Editing an antibody Fv against the Xre regulator

The target was the HTH-type transcriptional regulator Xre from Sporomusaceae.

Target sequence: MYIDYNAIGQRIKKIRKQKYFTQEKLAENLEVSTVYISQVENGKTKLSLEMLIRIASLLDTDPGYFITGVSYTTKDYLKSDIAQFLKDFPPEQRQLIIDIAKLITKYK

Starting Fv, numbered sequentially along each chain: VH: EVQLVESGGGLVQPGGSLRLSCAASGFTFSSSSMHWVRQAPGKGLEWVAGINLESGLTYYADSVKGRFTISADTSKNTAYLQMNSLRAEDTAVYYCARLGSDDGIYFDYWGQGTLVTVSS VL: DIQMTQSPSSLSASVGDRVTITCRASQDRYRNLAWYQQKPGKAPKLLISWASSLQSGVPSRFSGSGSGTDFTLTISSLQPEDFATYYCQQHYDLPLTFGQGTKVEIK

Structure prediction before any mutation:
Amino acid sequence: MYIDYNAIGQRIKKIRKQKYFTQEKLAENLEVSTVYISQVENGKTKLSLEMLIRIASLLDTDPGYFITGVSYTTKDYLKSDIAQFLKDFPPEQRQLIIDIAKLITKYK
Amino acid sequence: EVQLVESGGGLVQPGGSLRLSCAASGFTFSSSSMHWVRQAPGKGLEWVAGINLESGLTYYADSVKGRFTISADTSKNTAYLQMNSLRAEDTAVYYCARLGSDDGIYFDYWGQGTLVTVSS
Amino acid sequence: DIQMTQSPSSLSASVGDRVTITCRASQDRYRNLAWYQQKPGKAPKLLISWASSLQSGVPSRFSGSGSGTDFTLTISSLQPEDFATYYCQQHYDLPLTFGQGTKVEIK
Repeated sequence: MYIDYNAIGQRIKKIRKQKYFTQEKLAENLEVSTVYISQVENGKTKLSLEMLIRIASLLDTDPGYFITGVSYTTKDYLKSDIAQFLKDFPPEQRQLIIDIAKLITKYK
Repeated sequence: EVQLVESGGGLVQPGGSLRLSCAASGFTFSSSSMHWVRQAPGKGLEWVAGINLESGLTYYADSVKGRFTISADTSKNTAYLQMNSLRAEDTAVYYCARLGSDDGIYFDYWGQGTLVTVSS
Repeated sequence: DIQMTQSPSSLSASVGDRVTITCRASQDRYRNLAWYQQKPGKAPKLLISWASSLQSGVPSRFSGSGSGTDFTLTISSLQPEDFATYYCQQHYDLPLTFGQGTKVEIK
């Protein structure tokens, strides 16, 4: 399993535009260059999980959407429980777990 | 060819309401962003409101927030501006405009404008 | 809100003249600045975006420059159809704000 940084970058670009953030405004708030933002959006740089979370916070968007392309709106106790559960797994396996969780919610 | 045609302007008393329409053609309406910009007689341009049609997110200038509502009907390729609690300072030509780029907040196509006069 | 201040408010010029209009932002707008032309009774027309990027169909006699807080629109050789009012607009963030306009009149 690998991280599709091009897909992540395109989703960041889509949400940024929908929320009327310019690349300049996003770069300024993250204290990075506009070149860096462009590279992230085009999948030419591997952003860290911390940077992804900061971007998601600034854009008021679920970071899971950027990773998976699926948006969850439920934010209650599951955030804490899921975070505790996932910290025992390598990053690449976390995507598989997210995919399994999506299947479970489909069938209830 | 991109065309934007505003309608619904007219004379209204203070406190009254009007709904402006912007009929769009020549581009994929449902994946665009539509905005309203107004110009008081003899004055400059003022941004009023915007809607991203893909997400449904709306944005307003402070001067109209709570009084104006931007919306759209994608089946009719039409954006709307519902203006309530109108004031004399809302008197202006209202333009609808299309966002010109994926990466910037500027307008590449504008309608002809429709005049709203708020007067007793 | 970001204040955009144009200078001059109006100017008189002859056909063939080089015309320069300036726009100053109250805060750094990077290169996020557009220029519009508006003739009486007509909607604005986009000339330039990103401070210097000429829109398709706009004559090459129009050019833009600047970044940060100071921006310039230049018409290298004024033509009869260029007598109009010109507006700058910052496009860095909402709320979008426009300059007060510069009216270019025939001398």

Nobody measured binding here, and every structure and effect described came from a prediction model.

Variant 1. Edited by heavy Leu57Asp (CDR-H2) and light Tyr92Gln (CDR-L3), the binder was predicted to bind less strongly. Both edits swapped a largely hydrophobic side chain for a polar one, but neither parent nor variant could be placed reliably on the target, so contacts offered no explanation.

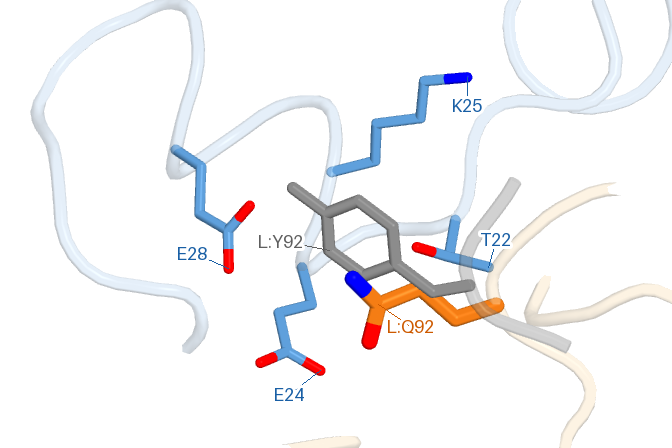
Light Tyr92Gln near target Thr22, Glu24, Lys25 and Glu28, with the old side chain in gray, the new one in orange and target residues in blue. Here and below, any dashes link polar atoms that lie close in one sampled model; a bond that most other predictions lack is treated as absent in the text.

Variant 2. With heavy Leu57Phe and heavy Asp103Gly (CDR-H3), the model favored the parent as the better binder. One edit added an aromatic ring, while the other removed a charge and probably loosened the loop. The binding mode remained uncertain.

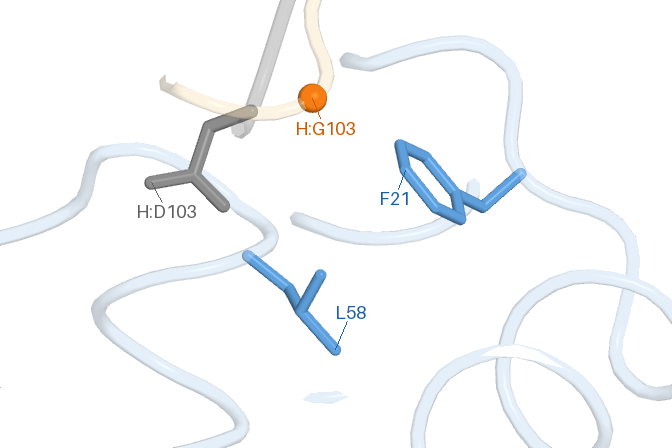
Heavy Asp103Gly near target Phe21 and Leu58, with the parent laid onto the variant's pose.

Variant 3. Heavy Leu57Gln and heavy Tyr59Ser, both in CDR-H2, were expected to lower affinity. They took hydrophobic surface from the loop, though without a dependable complex that could not be tied to the result.

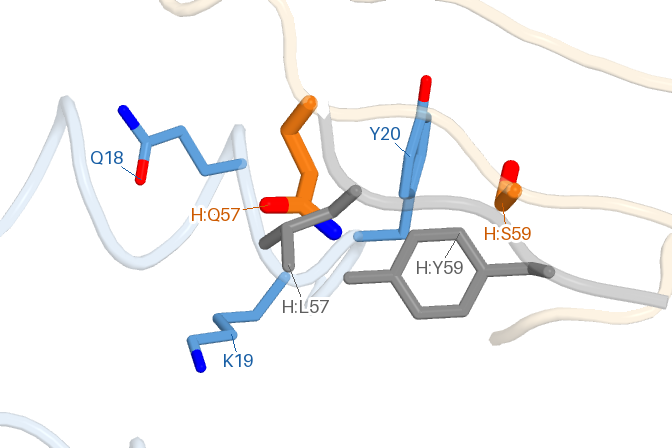
Heavy Tyr59Ser and Leu57Gln near target Gln18, Lys19 and Tyr20.

Variant 4. Given light Tyr92Leu alone, the binder was predicted to hold the target less tightly. Trading the ring and its hydroxyl for an aliphatic side chain left the placement unresolved.

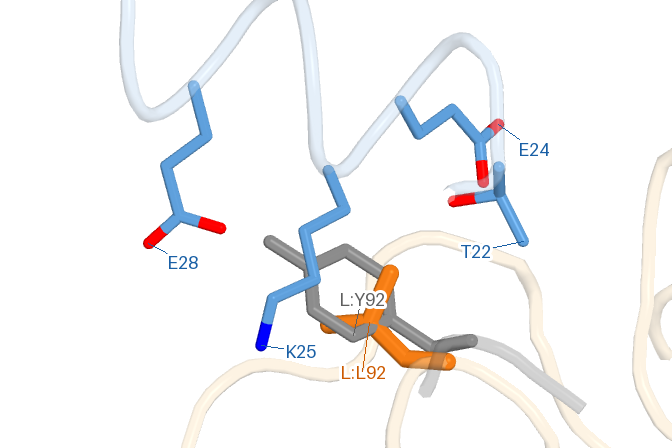
Light Tyr92Leu near target Thr22, Glu24, Lys25 and Glu28.

Variant 5. After heavy Glu54Asp (CDR-H2) and heavy Asp103Gly, the parent remained the better predicted binder. One acidic side chain was shortened and another removed, again with no trustworthy contacts to compare.

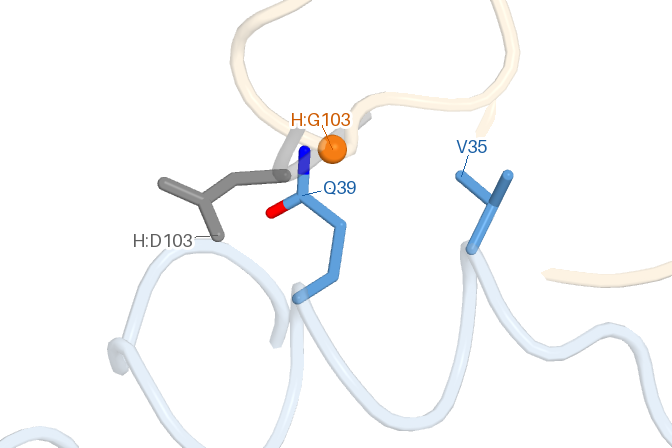
Heavy Asp103Gly near target Val35 and Gln39, with the parent laid onto the variant's pose.

Variant 6. Heavy Asn52Ser (CDR-H2) and light Leu94Glu (CDR-L3) were expected to reduce affinity. They shortened a polar side chain and put a charge in place of a hydrophobic one. The docking was too uncertain to show which mattered.

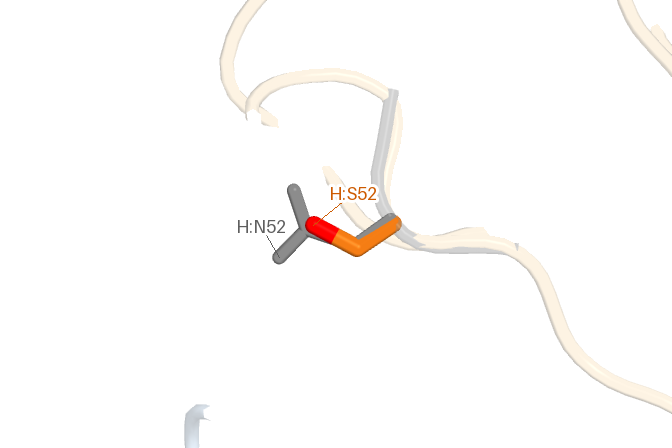
Heavy Asn52Ser, with the parent laid onto the variant's pose and no target residue close enough to draw.

Variant 7. Edited by heavy Asn52Ser and light Tyr30Gln (CDR-L1), the binder was predicted to bind more weakly. The light chain gave up an aromatic ring, but the model still settled on no clear binding mode, and the starting design stayed the parent.

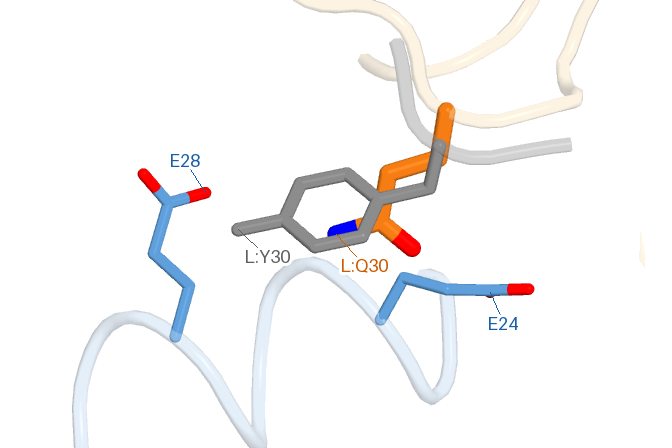
Light Tyr30Gln near target Glu24 and Glu28.

Variant 8. With light Asn32Arg (CDR-L1), the parent was outperformed in predicted binding. Where the asparagine had no reliable contacts, the arginine lay against target Thr22 and Glu24 and formed a salt bridge with Glu24. A long, positive side chain suited that acidic partner and probably helped anchor the Fv, despite coming near the like charge of target Arg16. As the only edit, it earned the credit, and this variant became the parent.

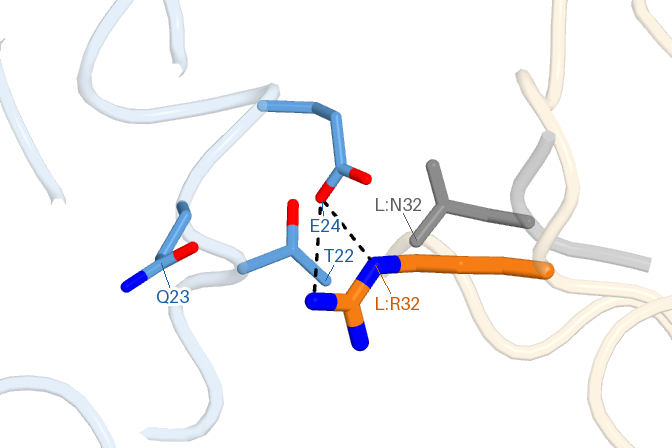
Light Asn32Arg near target Thr22, Gln23 and Glu24.

Variant 9. Heavy Asn52Asp and light Tyr92Leu were expected to raise affinity greatly. Heavy Asn52 had only grazed target Gln18, whereas the aspartate rested against it. Light Leu92 kept the tyrosine's contact with target Glu24 and Lys25, gave up its hydrogen bond to Glu28, and made a backbone hydrogen bond to Thr22. Heavy Ser33 also gained a hydrogen bond to target Tyr20.

The smaller leucine may have let the loop sit closer, and the aspartate may have suited the lysine-rich helix around target Gln18. Since Tyr92Leu had been unfavorable alone in variant 4, any benefit from it apparently depended on the edits around it. Both edits were carried forward.

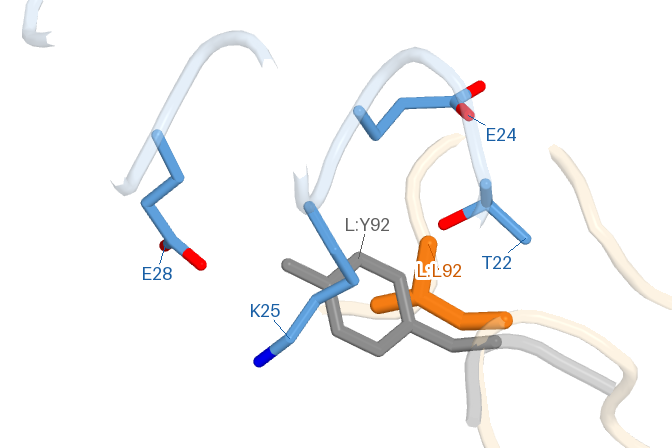
Light Tyr92Leu near target Thr22, Glu24, Lys25 and Glu28.

Variant 10. Edited by heavy Tyr59His and heavy Asp103Glu, the binder was predicted to bind far less strongly. Heavy Tyr59 had touched target Lys19 and Tyr20 and hydrogen bonded to the backbone of Gln18, while histidine kept only the Tyr20 contact. Heavy Glu103 retained the aspartate's salt bridge to target Arg16 and added bridges to Lys13 and Lys17. Heavy Asp102 also paired with Lys17, but heavy Leu99 came away from target Tyr20.

Exposed salt bridges often contribute little, and these may not have made up for looser packing around Tyr20. The contacts did not fully explain so large a drop.

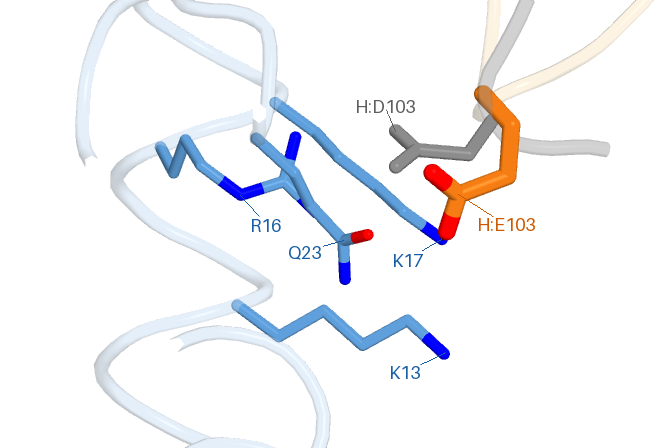
Heavy Asp103Glu near target Lys13, Arg16, Lys17 and Gln23.

Variant 11. With heavy Tyr59Val and heavy Ile105Leu (CDR-H3), the parent was overtaken in predicted binding. Like histidine, the valine touched only target Tyr20, so losing the tyrosine's other contacts was unlikely to be the whole story in variant 10. Heavy Leu105 met target Thr22, where the isoleucine had met Tyr20.

The surroundings of target Tyr20 also shifted. Heavy Ser33 now lay against it, and the backbones of heavy Ile51 and Asp52 hydrogen bonded to it. Heavy His35 lost its hydrogen bond to that tyrosine, and heavy Leu57 left target Gln18. A compact, hydrophobic valine plausibly let the ring settle against CDR-H2, although the two edits could not be separated. Both went into the new parent.

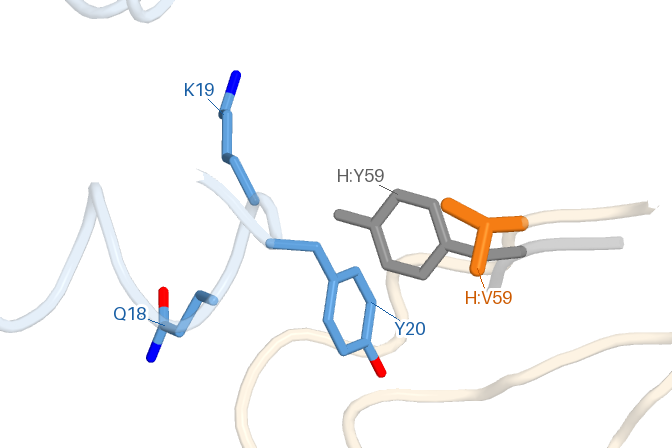
Heavy Tyr59Val near target Gln18, Lys19 and Tyr20.

Variant 12. Heavy Glu54Trp and light Leu92Asn were expected to lower affinity. Tryptophan touched target Lys14 but could not replace the glutamate's salt bridge to it. Light Asn92 kept the backbone hydrogen bond to target Thr22 and added one from its side chain, yet lost the leucine's packing on Glu24 and Lys25. Heavy Ser33 no longer pressed against target Tyr20, and light Tyr30 lost a hydrogen bond to target Glu28. The new hydrogen bond seemed a poor trade for a charge pair and nonpolar contact.

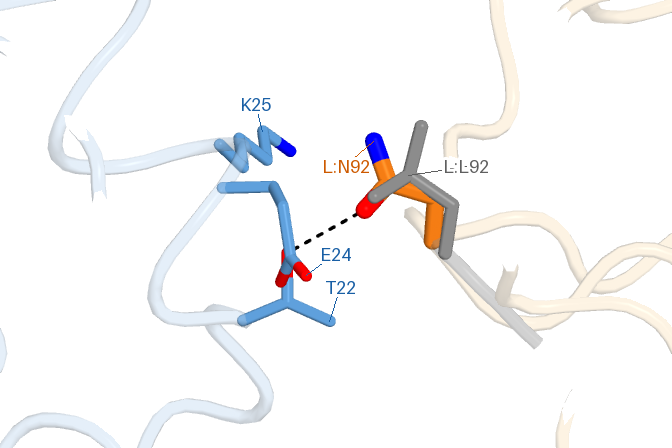
Light Leu92Asn near target Thr22, Glu24 and Lys25.

Variant 13. Edited by heavy Asp52Tyr and heavy Ser55Gln, both in CDR-H2, the binder was predicted to bind much more weakly. Heavy Tyr52 met target Gln18 and Tyr20 as the aspartate had, backbone hydrogen bond included, and heavy Gln55 touched Gln18 as the serine had. The contacts therefore did not explain the loss, though crowding or the missing negative charge could have contributed.

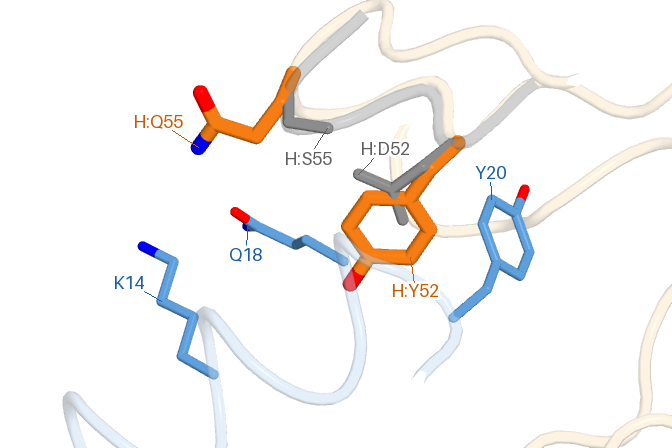
Heavy Asp52Tyr and Ser55Gln near target Lys14, Gln18 and Tyr20.

Variant 14. With heavy Asp52Phe and light Leu92Gly, the parent was by far the better predicted binder. The old residues had engaged target Gln18 and Tyr20 from the heavy chain and Thr22, Glu24 and Lys25 from the light chain, but the variant could no longer be placed reliably. Together with variant 13, this hinted that heavy position 52 disfavored a ring, although removing the leucine side chain could also have been responsible.

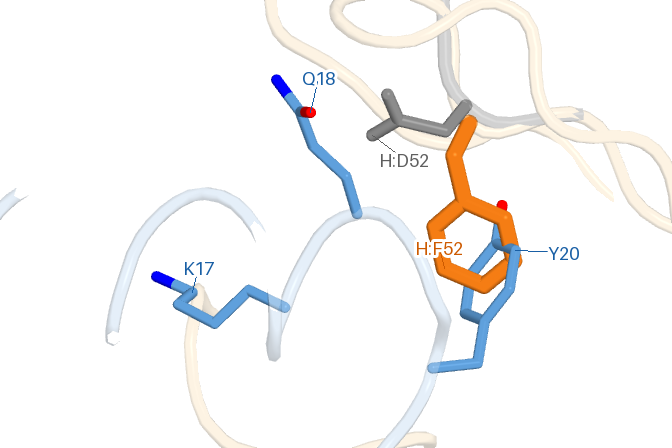
Heavy Asp52Phe near target Lys17, Gln18 and Tyr20, with the variant laid onto the parent's pose.

Variant 15. Heavy Leu99Arg (CDR-H3) and light Tyr30Ser were expected to reduce affinity. The arginine gave up the leucine's contact with target Tyr20 for a hydrogen bond to the backbone of Lys17. The serine touched and hydrogen bonded to target Glu24 but did not reach Glu28, which the tyrosine had both touched and bonded.

Heavy Asp102 gained a backbone hydrogen bond to target Lys17, and heavy Leu105 moved from Thr22 to Tyr20. Heavy Ser33 stopped leaning on Tyr20, light Leu92 left target Lys25, and light Arg32 came near target Arg16. Lost packing and added charge repulsion probably outweighed the new bonds.

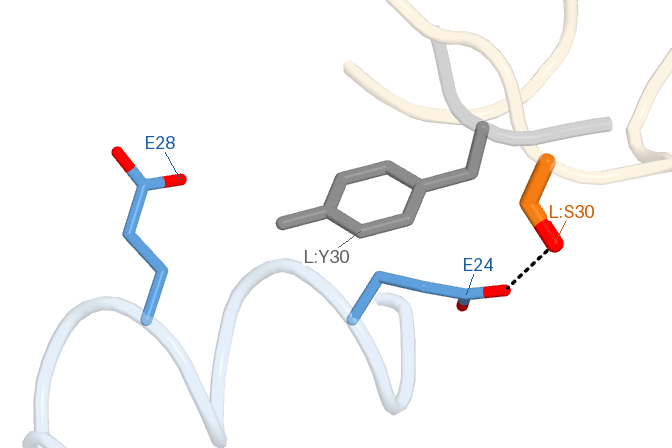
Light Tyr30Ser near target Glu24 and Glu28.

Variant 16. Edited by heavy Asp52Asn and light Arg32Leu, the binder was predicted to bind less strongly. The asparagine kept the aspartate's contacts with target Gln18 and Tyr20. The leucine still touched target Thr22 and Glu24 but could not form the salt bridge.

Heavy Ser101 and Asp103 found hydrogen bonds to target Lys17 and Gln23, respectively, but Asp103 lost its packing on Lys17 and approached the like charge of target Glu24. The links from heavy Glu54 to target Lys14 and from light Tyr30 to target Glu28 also disappeared. This fitted the idea that the arginine's charge mattered, though it did not isolate it.

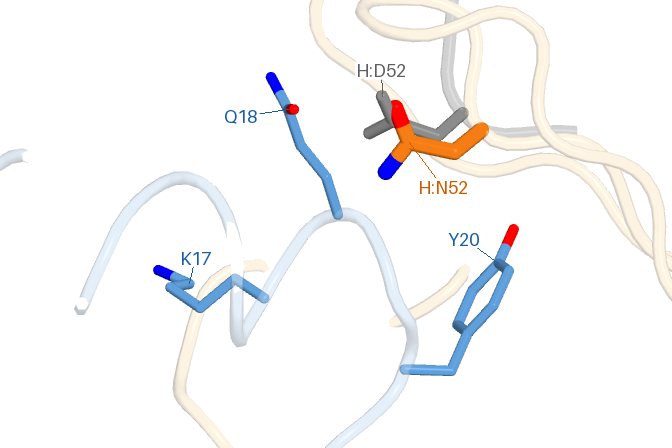
Heavy Asp52Asn near target Lys17, Gln18 and Tyr20.

Variant 17. With heavy Glu54Asp and heavy Asp103Gly, the pair from variant 5, the parent was predicted to be the much better binder. Heavy Glu54 had formed a salt bridge with target Lys14, while heavy Asp103 had formed one with Arg16 and touched Lys17. The variant had no dependable binding mode. Glycine could not pair with Arg16, and the shorter aspartate may have fallen short of Lys14.

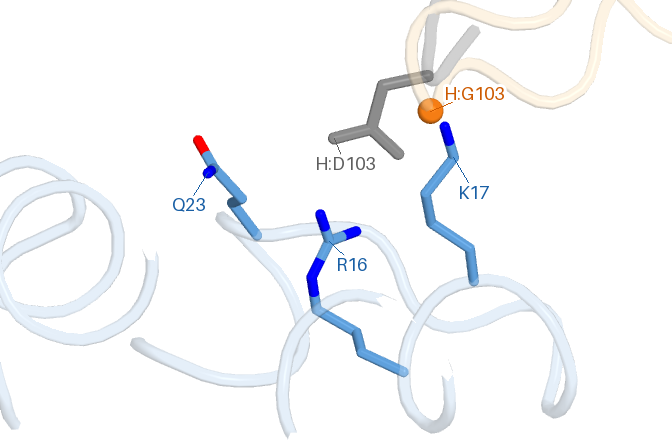
Heavy Asp103Gly near target Arg16, Lys17 and Gln23.

Variant 18. Heavy Ser55Glu and heavy Leu99Arg were expected to lower affinity sharply. The serine had rested on target Gln18 and the leucine on Tyr20, and with both replaced the model lost confidence in the complex. Leu99Arg had accompanied a milder loss in variant 15, and both variants that lengthened heavy position 55 did very poorly, suggesting limited room there.

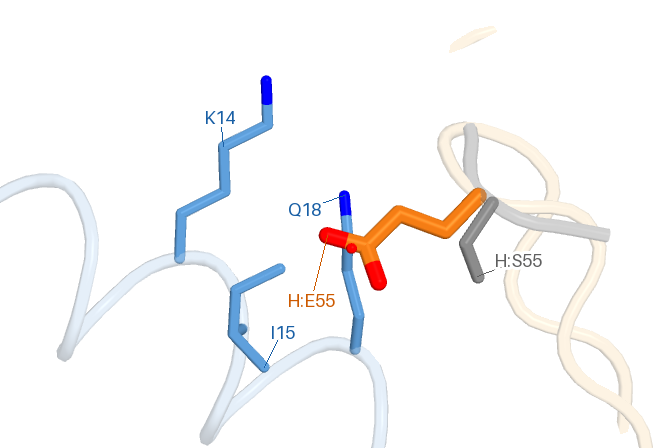
Heavy Ser55Glu near target Lys14, Ile15 and Gln18, with the variant laid onto the parent's pose.

The best design overall was variant 11, carrying heavy Asn52Asp, Tyr59Val and Ile105Leu with light Asn32Arg and Tyr92Leu. It was predicted to bind far better than the start, with a confidently modelled interface.

Final sequence: VH: EVQLVESGGGLVQPGGSLRLSCAASGFTFSSSSMHWVRQAPGKGLEWVAGIDLESGLTVYADSVKGRFTISADTSKNTAYLQMNSLRAEDTAVYYCARLGSDDGLYFDYWGQGTLVTVSS VL: DIQMTQSPSSLSASVGDRVTITCRASQDRYRRLAWYQQKPGKAPKLLISWASSLQSGVPSRFSGSGSGTDFTLTISSLQPEDFATYYCQQHLDLPLTFGQGTKVEIK

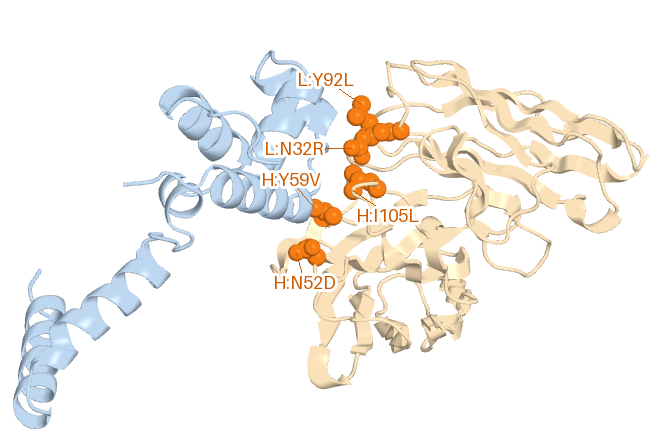
The whole final complex, with the target in pale blue, the binder in pale orange and side chains that differ from the start as orange spheres.

The predictions favored a binder built around target Tyr20, in the loop between two helices. Hydrophobic side chains at heavy Leu57, Val59 and Leu99 and light Leu94 surrounded it, along with heavy His35, while heavy Ser33 and the backbones of heavy Ile51 and Asp52 supplied hydrogen bonds. Small residues, heavy Asp52 and Ser55, suited target Gln18, and heavy Leu105 covered target Thr22.

On either side, the predictions favored matching charges. Acidic heavy Glu54 and Asp103 faced target Lys14 and Arg16. Basic light Arg32, the only edit to help on its own, paired with target Glu24, and acidic light Asp93 paired with Lys25. Light Leu92 provided nonpolar contact along Glu24 and Lys25, and light Tyr30 had the length and hydroxyl to reach Glu28.

The predictions argued against rings at heavy 52, longer side chains at heavy 55, arginine at heavy 99, glycine or asparagine at light 92, and shortening or removing the paired charges. These warnings came from double edits, so each remained an inference. Extra salt bridges and hydrogen bonds did not rescue variants that gave up packing around target Tyr20.